# Fitting a nanobody to the molybdopterin synthase sulfur carrier subunit

The surface this nanobody covers on the bacterial molybdopterin synthase sulfur carrier subunit runs from a helical patch, where acidic side chains sit beside leucines, across a short strand to a neighboring loop. All structures and binding effects described here come from computation, and only experiments could confirm them.

Target sequence: MKVRVLFFGHLKDRSGECEQVDAPSSATVKDVLDILCERHPELLQWLGFTRVAVNMEYASPDTPLREGDEVALLPPMSGG

Starting nanobody: DVQLVESGGGLVQPGGSLRLSCAASGFTSSFRFMGWFRQAPGKEREFIGAIRRSKGSTFYAVSVKGRFTISRDNSKNTLYLQMNSLRPEDTAVYYCAALEIPSDGSVVGKTYWGQGTLVTVSS

Modelled complex:
Amino acid sequence: MKVRVLFFGHLKDRSGECEQVDAPSSATVKDVLDILCERHPELLQWLGFTRVAVNMEYASPDTPLREGDEVALLPPMSGG
Amino acid sequence: DVQLVESGGGLVQPGGSLRLSCAASGFTSSFRFMGWFRQAPGKEREFIGAIRRSKGSTFYAVSVKGRFTISRDNSKNTLYLQMNSLRPEDTAVYYCAALEIPSDGSVVGKTYWGQGTLVTVSS
Repeated sequence: MKVRVLFFGHLKDRSGECEQVDAPSSATVKDVLDILCERHPELLQWLGFTRVAVNMEYASPDTPLREGDEVALLPPMSGG
Repeated sequence: DVQLVESGGGLVQPGGSLRLSCAASGFTSSFRFMGWFRQAPGKEREFIGAIRRSKGSTFYAVSVKGRFTISRDNSKNTLYLQMNSLRPEDTAVYYCAALEIPSDGSVVGKTYWGQGTLVTVSS
């Protein structure tokens, strides 16, 4: 299953604007985050302040994903 | 209460070895990663290495790959960093970190940090 990850704010500068992830069938947001942390280990320090949206709607780590979904990583706007 | 307590820092000569420990408590199954970061004066905090808890796989920054090894003792809930072939540029405060990805939060995850342990590599 292919999903597209969008990086916003300062995450864009560290990881790029977007990235395609091949995830298992029936994957959740949490599964995609595990893959991203191995690819971009610097994210381990930032995800604690980051929200996630799936297809422009705020979501939780347990949100199930489908082929072609867009997962946005949204860091906080404050202070920065 | 989640707590991370680092130990094992100290003064070591170039070429020497040191093992850091991170005792963890209060972890749930939502904790996905544990790892090590370091910060030298005037520099950004730098990723060193981490372990993915579900798989046990480890991954490292290029600057330490082949010299540093992460291991864990699940019965003691302790993460280790074995540092070999130490160099003066390895001098930093070393931090243990853990990433929790809770199922119900409005944020993706939460990163927990220890207070740090100083490693000085000098003749």

Residues are numbered sequentially along each chain, not by an antibody scheme. At the start, the binder's CDR1 and CDR2 loops and several framework residues face the helical patch, while CDR3 reaches across to the strand and loop. Each mutant is made from and compared with the template, meaning the best design so far. Mutations are always in the binder.

## The CDRs over the helical patch and strand

What does R52N, in CDR2, do to binding?

Prediction: It is predicted to impair binding. Binder Arg52 forms salt bridges with target Asp34 and Glu38, which a short, neutral asparagine cannot reproduce. That is the likely cause, although the mutant cannot be placed reliably on the target.

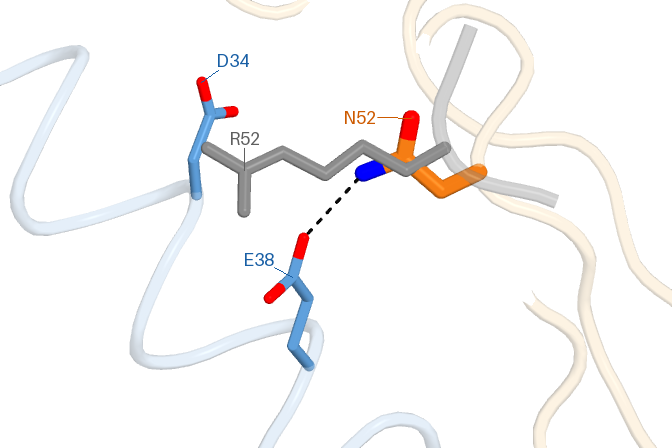
R52N beside target Asp34 and Glu38, with the old side chain gray, the new one orange and target residues blue. Dashes in these pictures mark polar contacts in a single prediction; a bond that most other predictions lack is treated as absent in the text.

How does F33Y, which adds a hydroxyl in CDR1, fare?

Prediction: The mutation is computed to be unfavorable. Binder Phe33 rests against target Asp34, Cys37 and Leu44, and a polar group may be hard to accommodate in this partly nonpolar spot. The mutant's own contacts are uncertain.

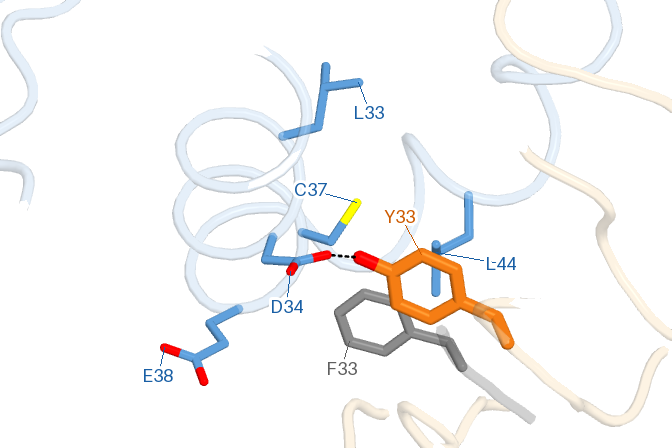
F33Y with target Leu33, Asp34, Cys37, Glu38 and Leu44.

What follows from V108E in CDR3?

Prediction: A large predicted loss. Binder Val108 sits among target Leu33, Leu47, Thr50, Arg51 and Val52, and its backbone hydrogen-bonds to that of Thr50. No dependable pose emerges for the mutant, but burying a charge in such hydrophobic surroundings is probably costly.

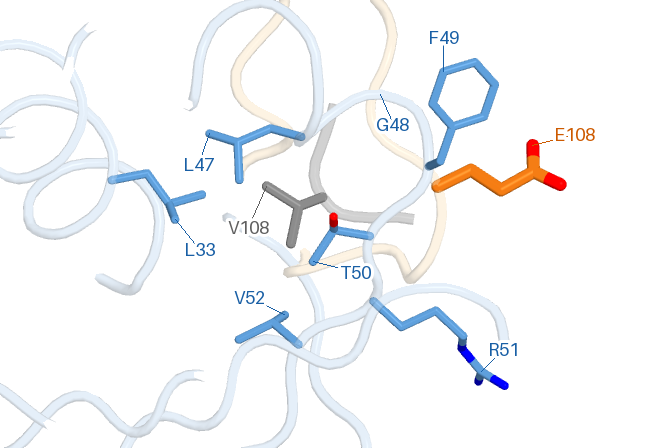
V108E laid onto the earlier design's pose, with target Leu33 and Leu47 through Val52.

Does F31I, in CDR1, make a difference?

Prediction: Computed binding is essentially unchanged. Neither phenylalanine nor isoleucine keeps a consistent contact with the target here, which fits the neutral result. The template stays as it is.

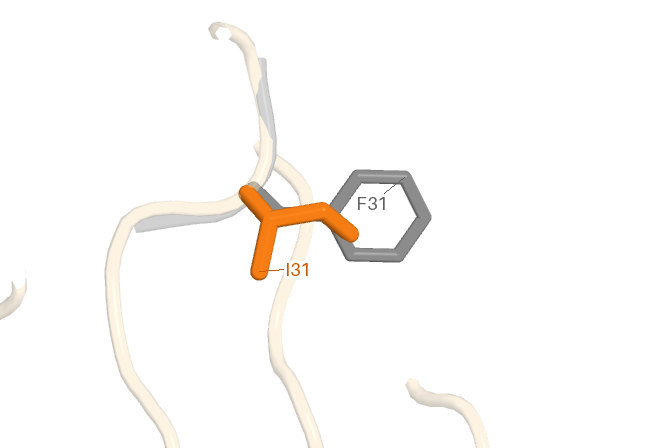
F31I, with no target residue near enough to draw.

What happens when I101V shortens a CDR3 side chain?

Prediction: The result is a predicted loss. Binder Ile101 touches target Lys30, Leu33 and Pro61. Valine, one carbon smaller, may fill that space less well, though the mutant's placement is too uncertain to show this.

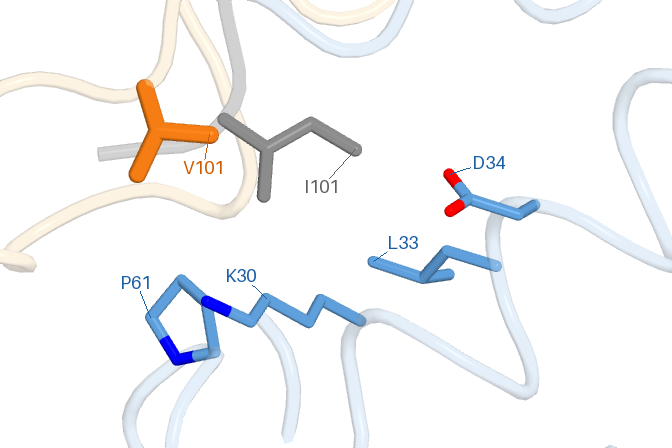
I101V near target Lys30, Leu33, Asp34 and Pro61.

## CDR3 along the strand and loop

How does binding respond to G109A?

Prediction: The mutation is computed to be about neutral and is not kept. Binder Gly109 makes a backbone hydrogen bond with target Leu47. Alanine instead leans on Leu47 and pairs its backbone with target Phe49 and Thr50. In the framework, binder Phe47 trades target Leu44 for Glu42. The contacts rearrange without an evident net benefit.

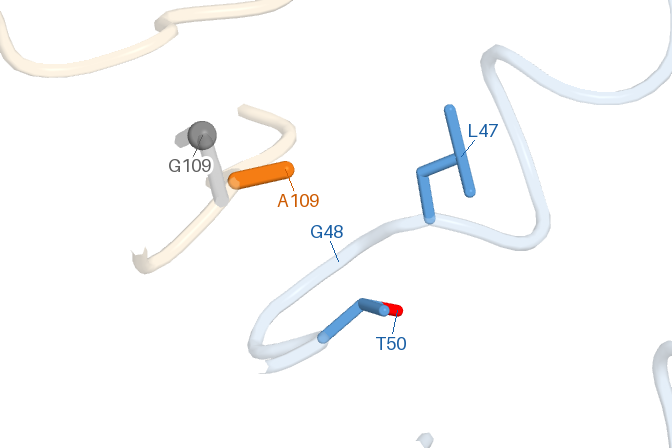
G109A with target Leu47, Gly48 and Thr50.

What comes of removing a positive charge with K110N?

Prediction: Predicted binding stays about level, and the template is retained. Binder Lys110 only grazes target Gly48, and asparagine is similarly peripheral to Gly48 and Phe49. Binder Gly109 gains a backbone hydrogen bond with target Phe49, and binder Phe47 again shifts from target Leu44 to Glu42, to little apparent effect.

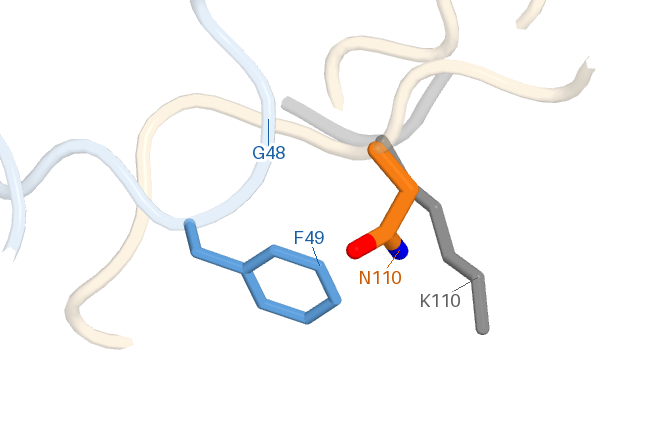
K110N beside target Gly48 and Phe49.

What is the effect of G109I?

Prediction: A large predicted gain, and this mutant becomes the template. Where glycine offers only a backbone hydrogen bond to target Leu47, isoleucine nestles against target Leu33, Leu47 and Val52 while pairing its backbone with Phe49 and Thr50. Alanine makes the same backbone bonds without a benefit, so the larger hydrophobic side chain is the likely source of the gain.

Other contacts adjust as well. Binder Pro102 meets target Pro61, and binder Val107 takes over from Val108 against target Arg51. Binder Phe37 and Phe47 both leave target Leu44, the latter picking up target Glu42.

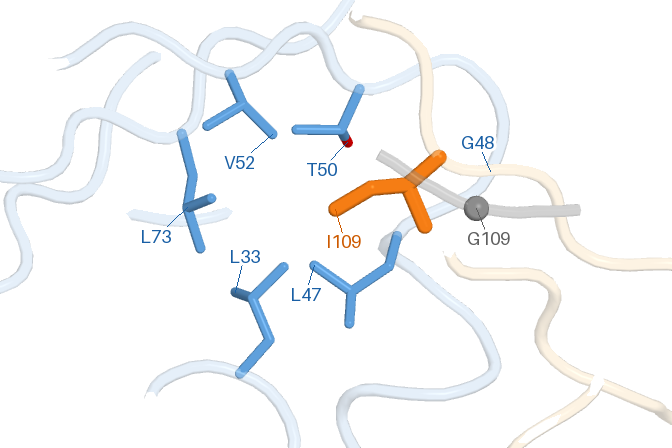
G109I among target Leu33, Leu47, Thr50, Val52 and Leu73.

How does S106E, which introduces a negative charge, turn out?

Prediction: It is predicted to improve binding and joins G109I in the template. Binder Ser106 by now only brushes target Ser60 and Pro61, whereas glutamate forms a salt bridge with target Arg51 and lies against Tyr58. Having an opposite charge within reach probably explains why an acid suits this position.

Next door, binder Val107 leaves target Arg51 for Val52, Ser60 and a backbone hydrogen bond with Ala59. Binder Ile101 loses target Lys30, and binder Pro102 loses target Pro61.

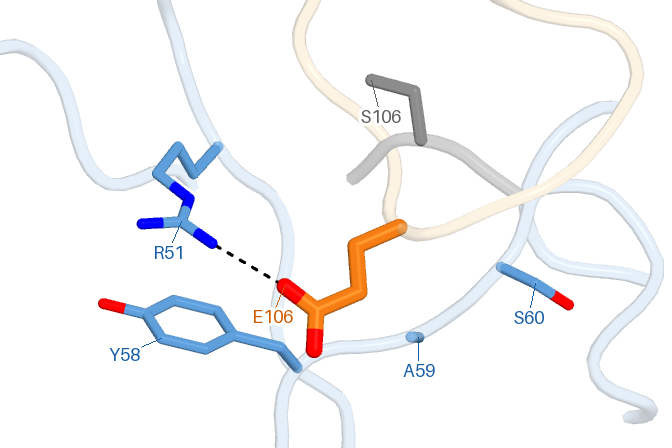
S106E with target Arg51, Tyr58, Ala59 and Ser60.

## CDR3 near the target loop, and the edge of CDR1

What does the longer, unbranched side chain of I101M do?

Prediction: It is computed to be strongly unfavorable. In this template binder Ile101 touches only target Leu33. Methionine adds target Lys30 and Pro61, binder Val107 and Ile109 gain contacts with target Val52, and Val107 also settles against target Ala59. These additions do not explain the loss. Since valine also fares poorly in the starting design, isoleucine's particular shape may matter.

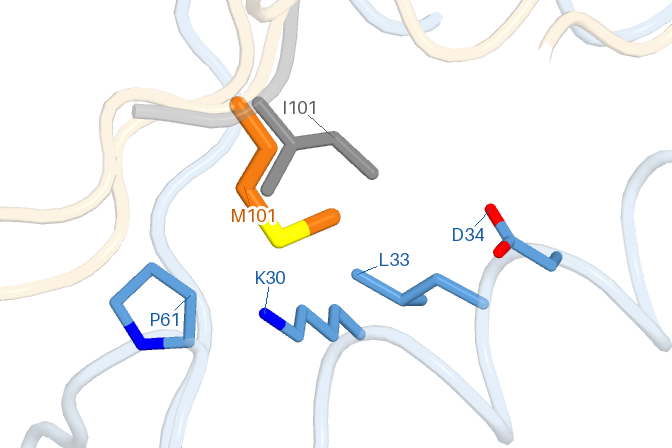
I101M near target Lys30, Leu33, Asp34 and Pro61.

Does S30G, in CDR1, affect binding?

Prediction: It is predicted to impair binding severely. Neither serine nor glycine holds a lasting contact with the target, and the only change elsewhere is a new backbone hydrogen bond from binder Val107 to target Val52. The contacts leave the result unexplained, though glycine might make CDR1 too flexible.

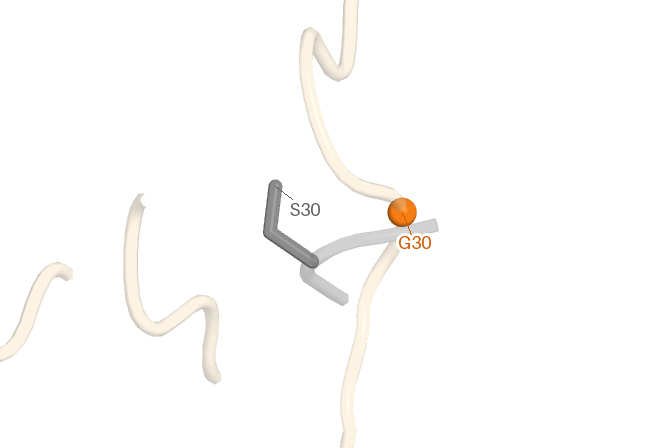
S30G, with no target residue close enough to appear.

What results from adding a carbon with V107I in CDR3?

Prediction: The mutant shows a predicted loss. Binder Val107 lies against target Val52, Ser60 and Pro61, with a backbone hydrogen bond to Ala59. Isoleucine instead meets target Arg51, Tyr58 and Ala59 and bonds to the backbone of Val52.

Binder Ile101, Pro102 and Asp104 gain contacts with target Lys30, Pro61 and Asp62, respectively, but binder Glu106 loses target Tyr58 and binder Thr111 loses target Gly48. The extra bulk seems to push CDR3 into a less suitable arrangement.

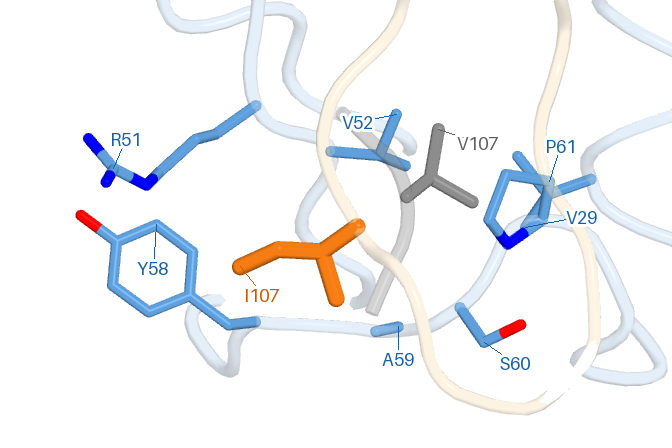
V107I with target Arg51, Val52 and Tyr58 through Pro61.

## The acids and leucines of the helical patch

How does F33M, in CDR1, compare with the template?

Prediction: A large predicted loss. Binder Phe33 now spans target Asp34, Cys37, Glu38 and Leu44. Methionine keeps all but Asp34, and binder Phe37 regains target Leu44. A flexible chain, although hydrophobic, probably covers this surface less well than a flat, rigid ring.

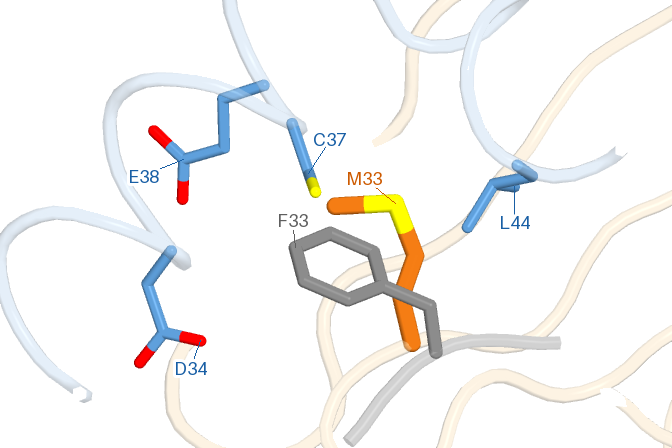
F33M against target Asp34, Cys37, Glu38 and Leu44.

What does F33Y do in the current template?

Prediction: Here it is computed to be highly unfavorable. Tyrosine keeps target Cys37 and Leu44 and hydrogen-bonds to Asp34, but gives up phenylalanine's close fit with Asp34 and Glu38. Binder Arg52 also stops lying against target Glu38. The new hydrogen bond apparently fails to repay the disturbed packing.

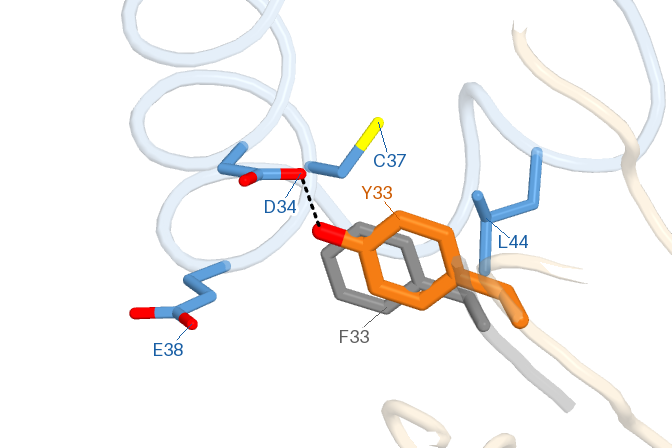
F33Y beside target Asp34, Cys37, Glu38 and Leu44.

And how does R52N, in CDR2, behave in this template?

Prediction: It is again predicted to impair binding. Binder Arg52 both lies along target Asp34 and Glu38 and forms salt bridges with them, while asparagine manages only a hydrogen bond to Glu38. Binder Lys55 steps in with a salt bridge to target Glu38, which seems insufficient to compensate.

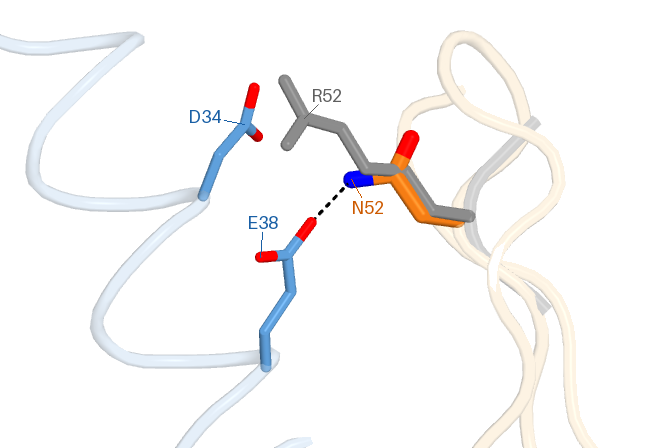
R52N with target Asp34 and Glu38.

What is the outcome of R52K, which keeps the charge?

Prediction: The exchange is computed to be unfavorable. Lysine preserves the packing and salt bridges with target Asp34 and Glu38, so the local contacts give no clear reason. Arginine's broad guanidinium group may offer better hydrogen-bond geometry. A salt bridge elsewhere, between binder Glu44 and target Arg14, also disappears.

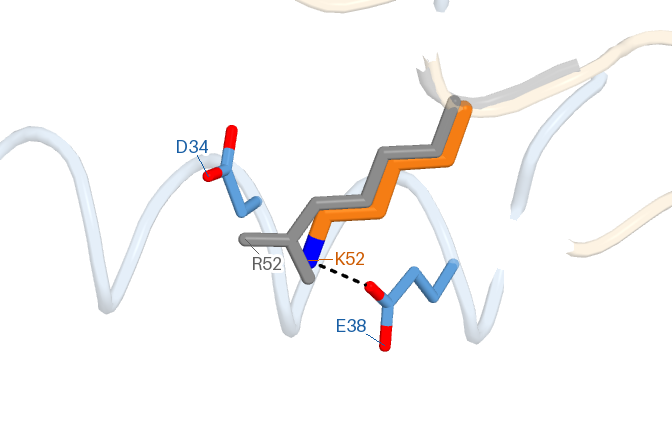
R52K facing target Asp34 and Glu38.

How does L99F, near the base of CDR3, change binding?

Prediction: It brings a steep predicted loss. Binder Leu99 touches target Leu44 and Leu47, but phenylalanine retains only Leu44. Further along CDR3, Ile101 and Val108 recover some starting contacts, while Glu106 loses target Tyr58 and Val107 loses target Val52. The ring may fit poorly beside the leucines and displace the loop.

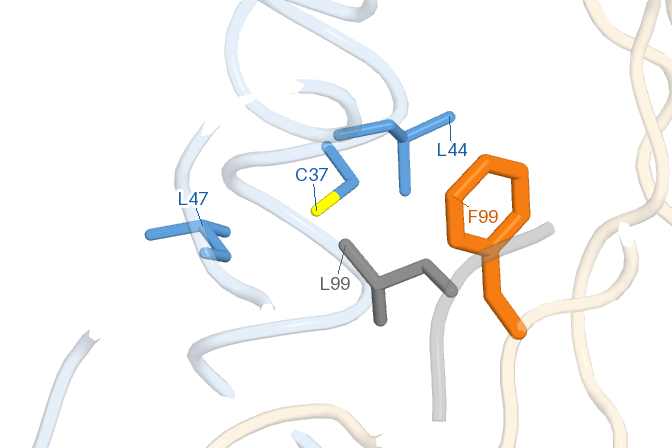
L99F with target Cys37, Leu44 and Leu47.

What happens with F33N in CDR1?

Prediction: The mutation is predicted to impair binding greatly. Asparagine only skims target Asp34, Cys37 and Leu44, where phenylalanine fits closely, and it misses Glu38. Binder Phe37 and Val107 gain contacts elsewhere, while binder Glu44 loses its salt bridge with target Arg14. A small polar side chain presumably leaves the patch poorly covered.

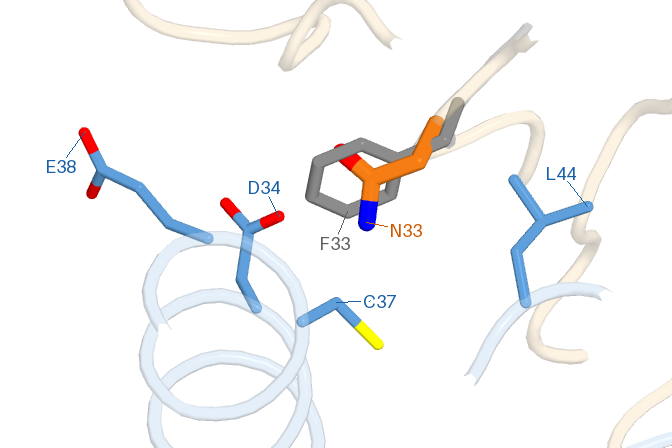
F33N near target Asp34, Cys37, Glu38 and Leu44.

What effect does L99G have in CDR3?

Prediction: It is computed to be very unfavorable. Leucine's packing against target Leu44 and Leu47 dwindles to a faint touch on Leu44. Binder Arg45 loses its hydrogen bond to target Gln45, although binder Val107 gains a backbone bond with target Val52. Glycine probably leaves a gap and may loosen the loop.

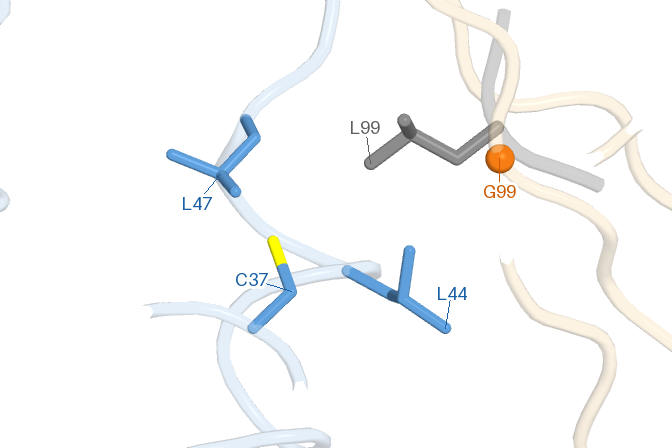
L99G beside target Cys37, Leu44 and Leu47.

## The whole interface

The best design overall carries G109I and S106E. It shows a large predicted gain over the starting nanobody, and its interface is modelled with confidence.

Final nanobody: DVQLVESGGGLVQPGGSLRLSCAASGFTSSFRFMGWFRQAPGKEREFIGAIRRSKGSTFYAVSVKGRFTISRDNSKNTLYLQMNSLRPEDTAVYYCAALEIPSDGEVVIKTYWGQGTLVTVSS

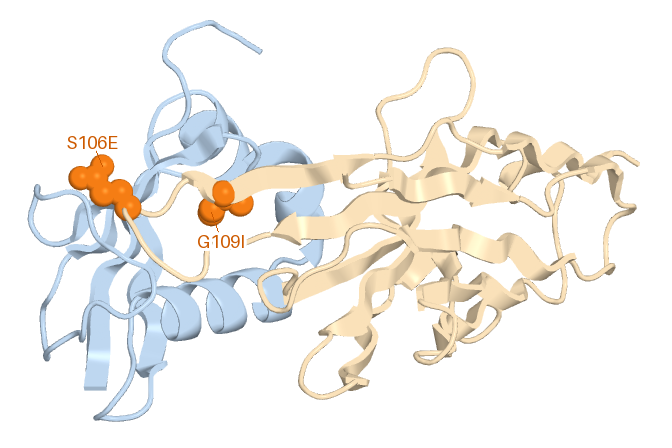
The final complex, with the target pale blue, the binder pale orange and the side chains of G109I and S106E as orange spheres.

Along the target's strand and loop, the predictions favor a CDR3 that combines backbone pairing with well-fitted side chains. Binder position 109 benefits from a sizable hydrophobic residue: in the final design, isoleucine rests on target Leu47 and Thr50 and pairs with the backbone of Phe49 and Thr50. Glutamate at binder position 106 complements target Arg51, and valine at 107 suits the adjoining loop better than isoleucine.

Over the helical patch, the predictions favor keeping the binder's plain aromatic Phe33 against target Cys37 and Leu44, its Arg52 against target Asp34 and Glu38, its Leu99 against target Leu44 and Leu47, and its Ile101 against target Leu33.

They disfavor an acid at binder position 108, at least in the starting design, and glycine at 30 or 99. Even conservative replacements at binder positions 33, 52, 99, 101 and 107 bring predicted losses, sometimes despite added contacts, so this target appears to demand the shape of a side chain as well as its chemical class.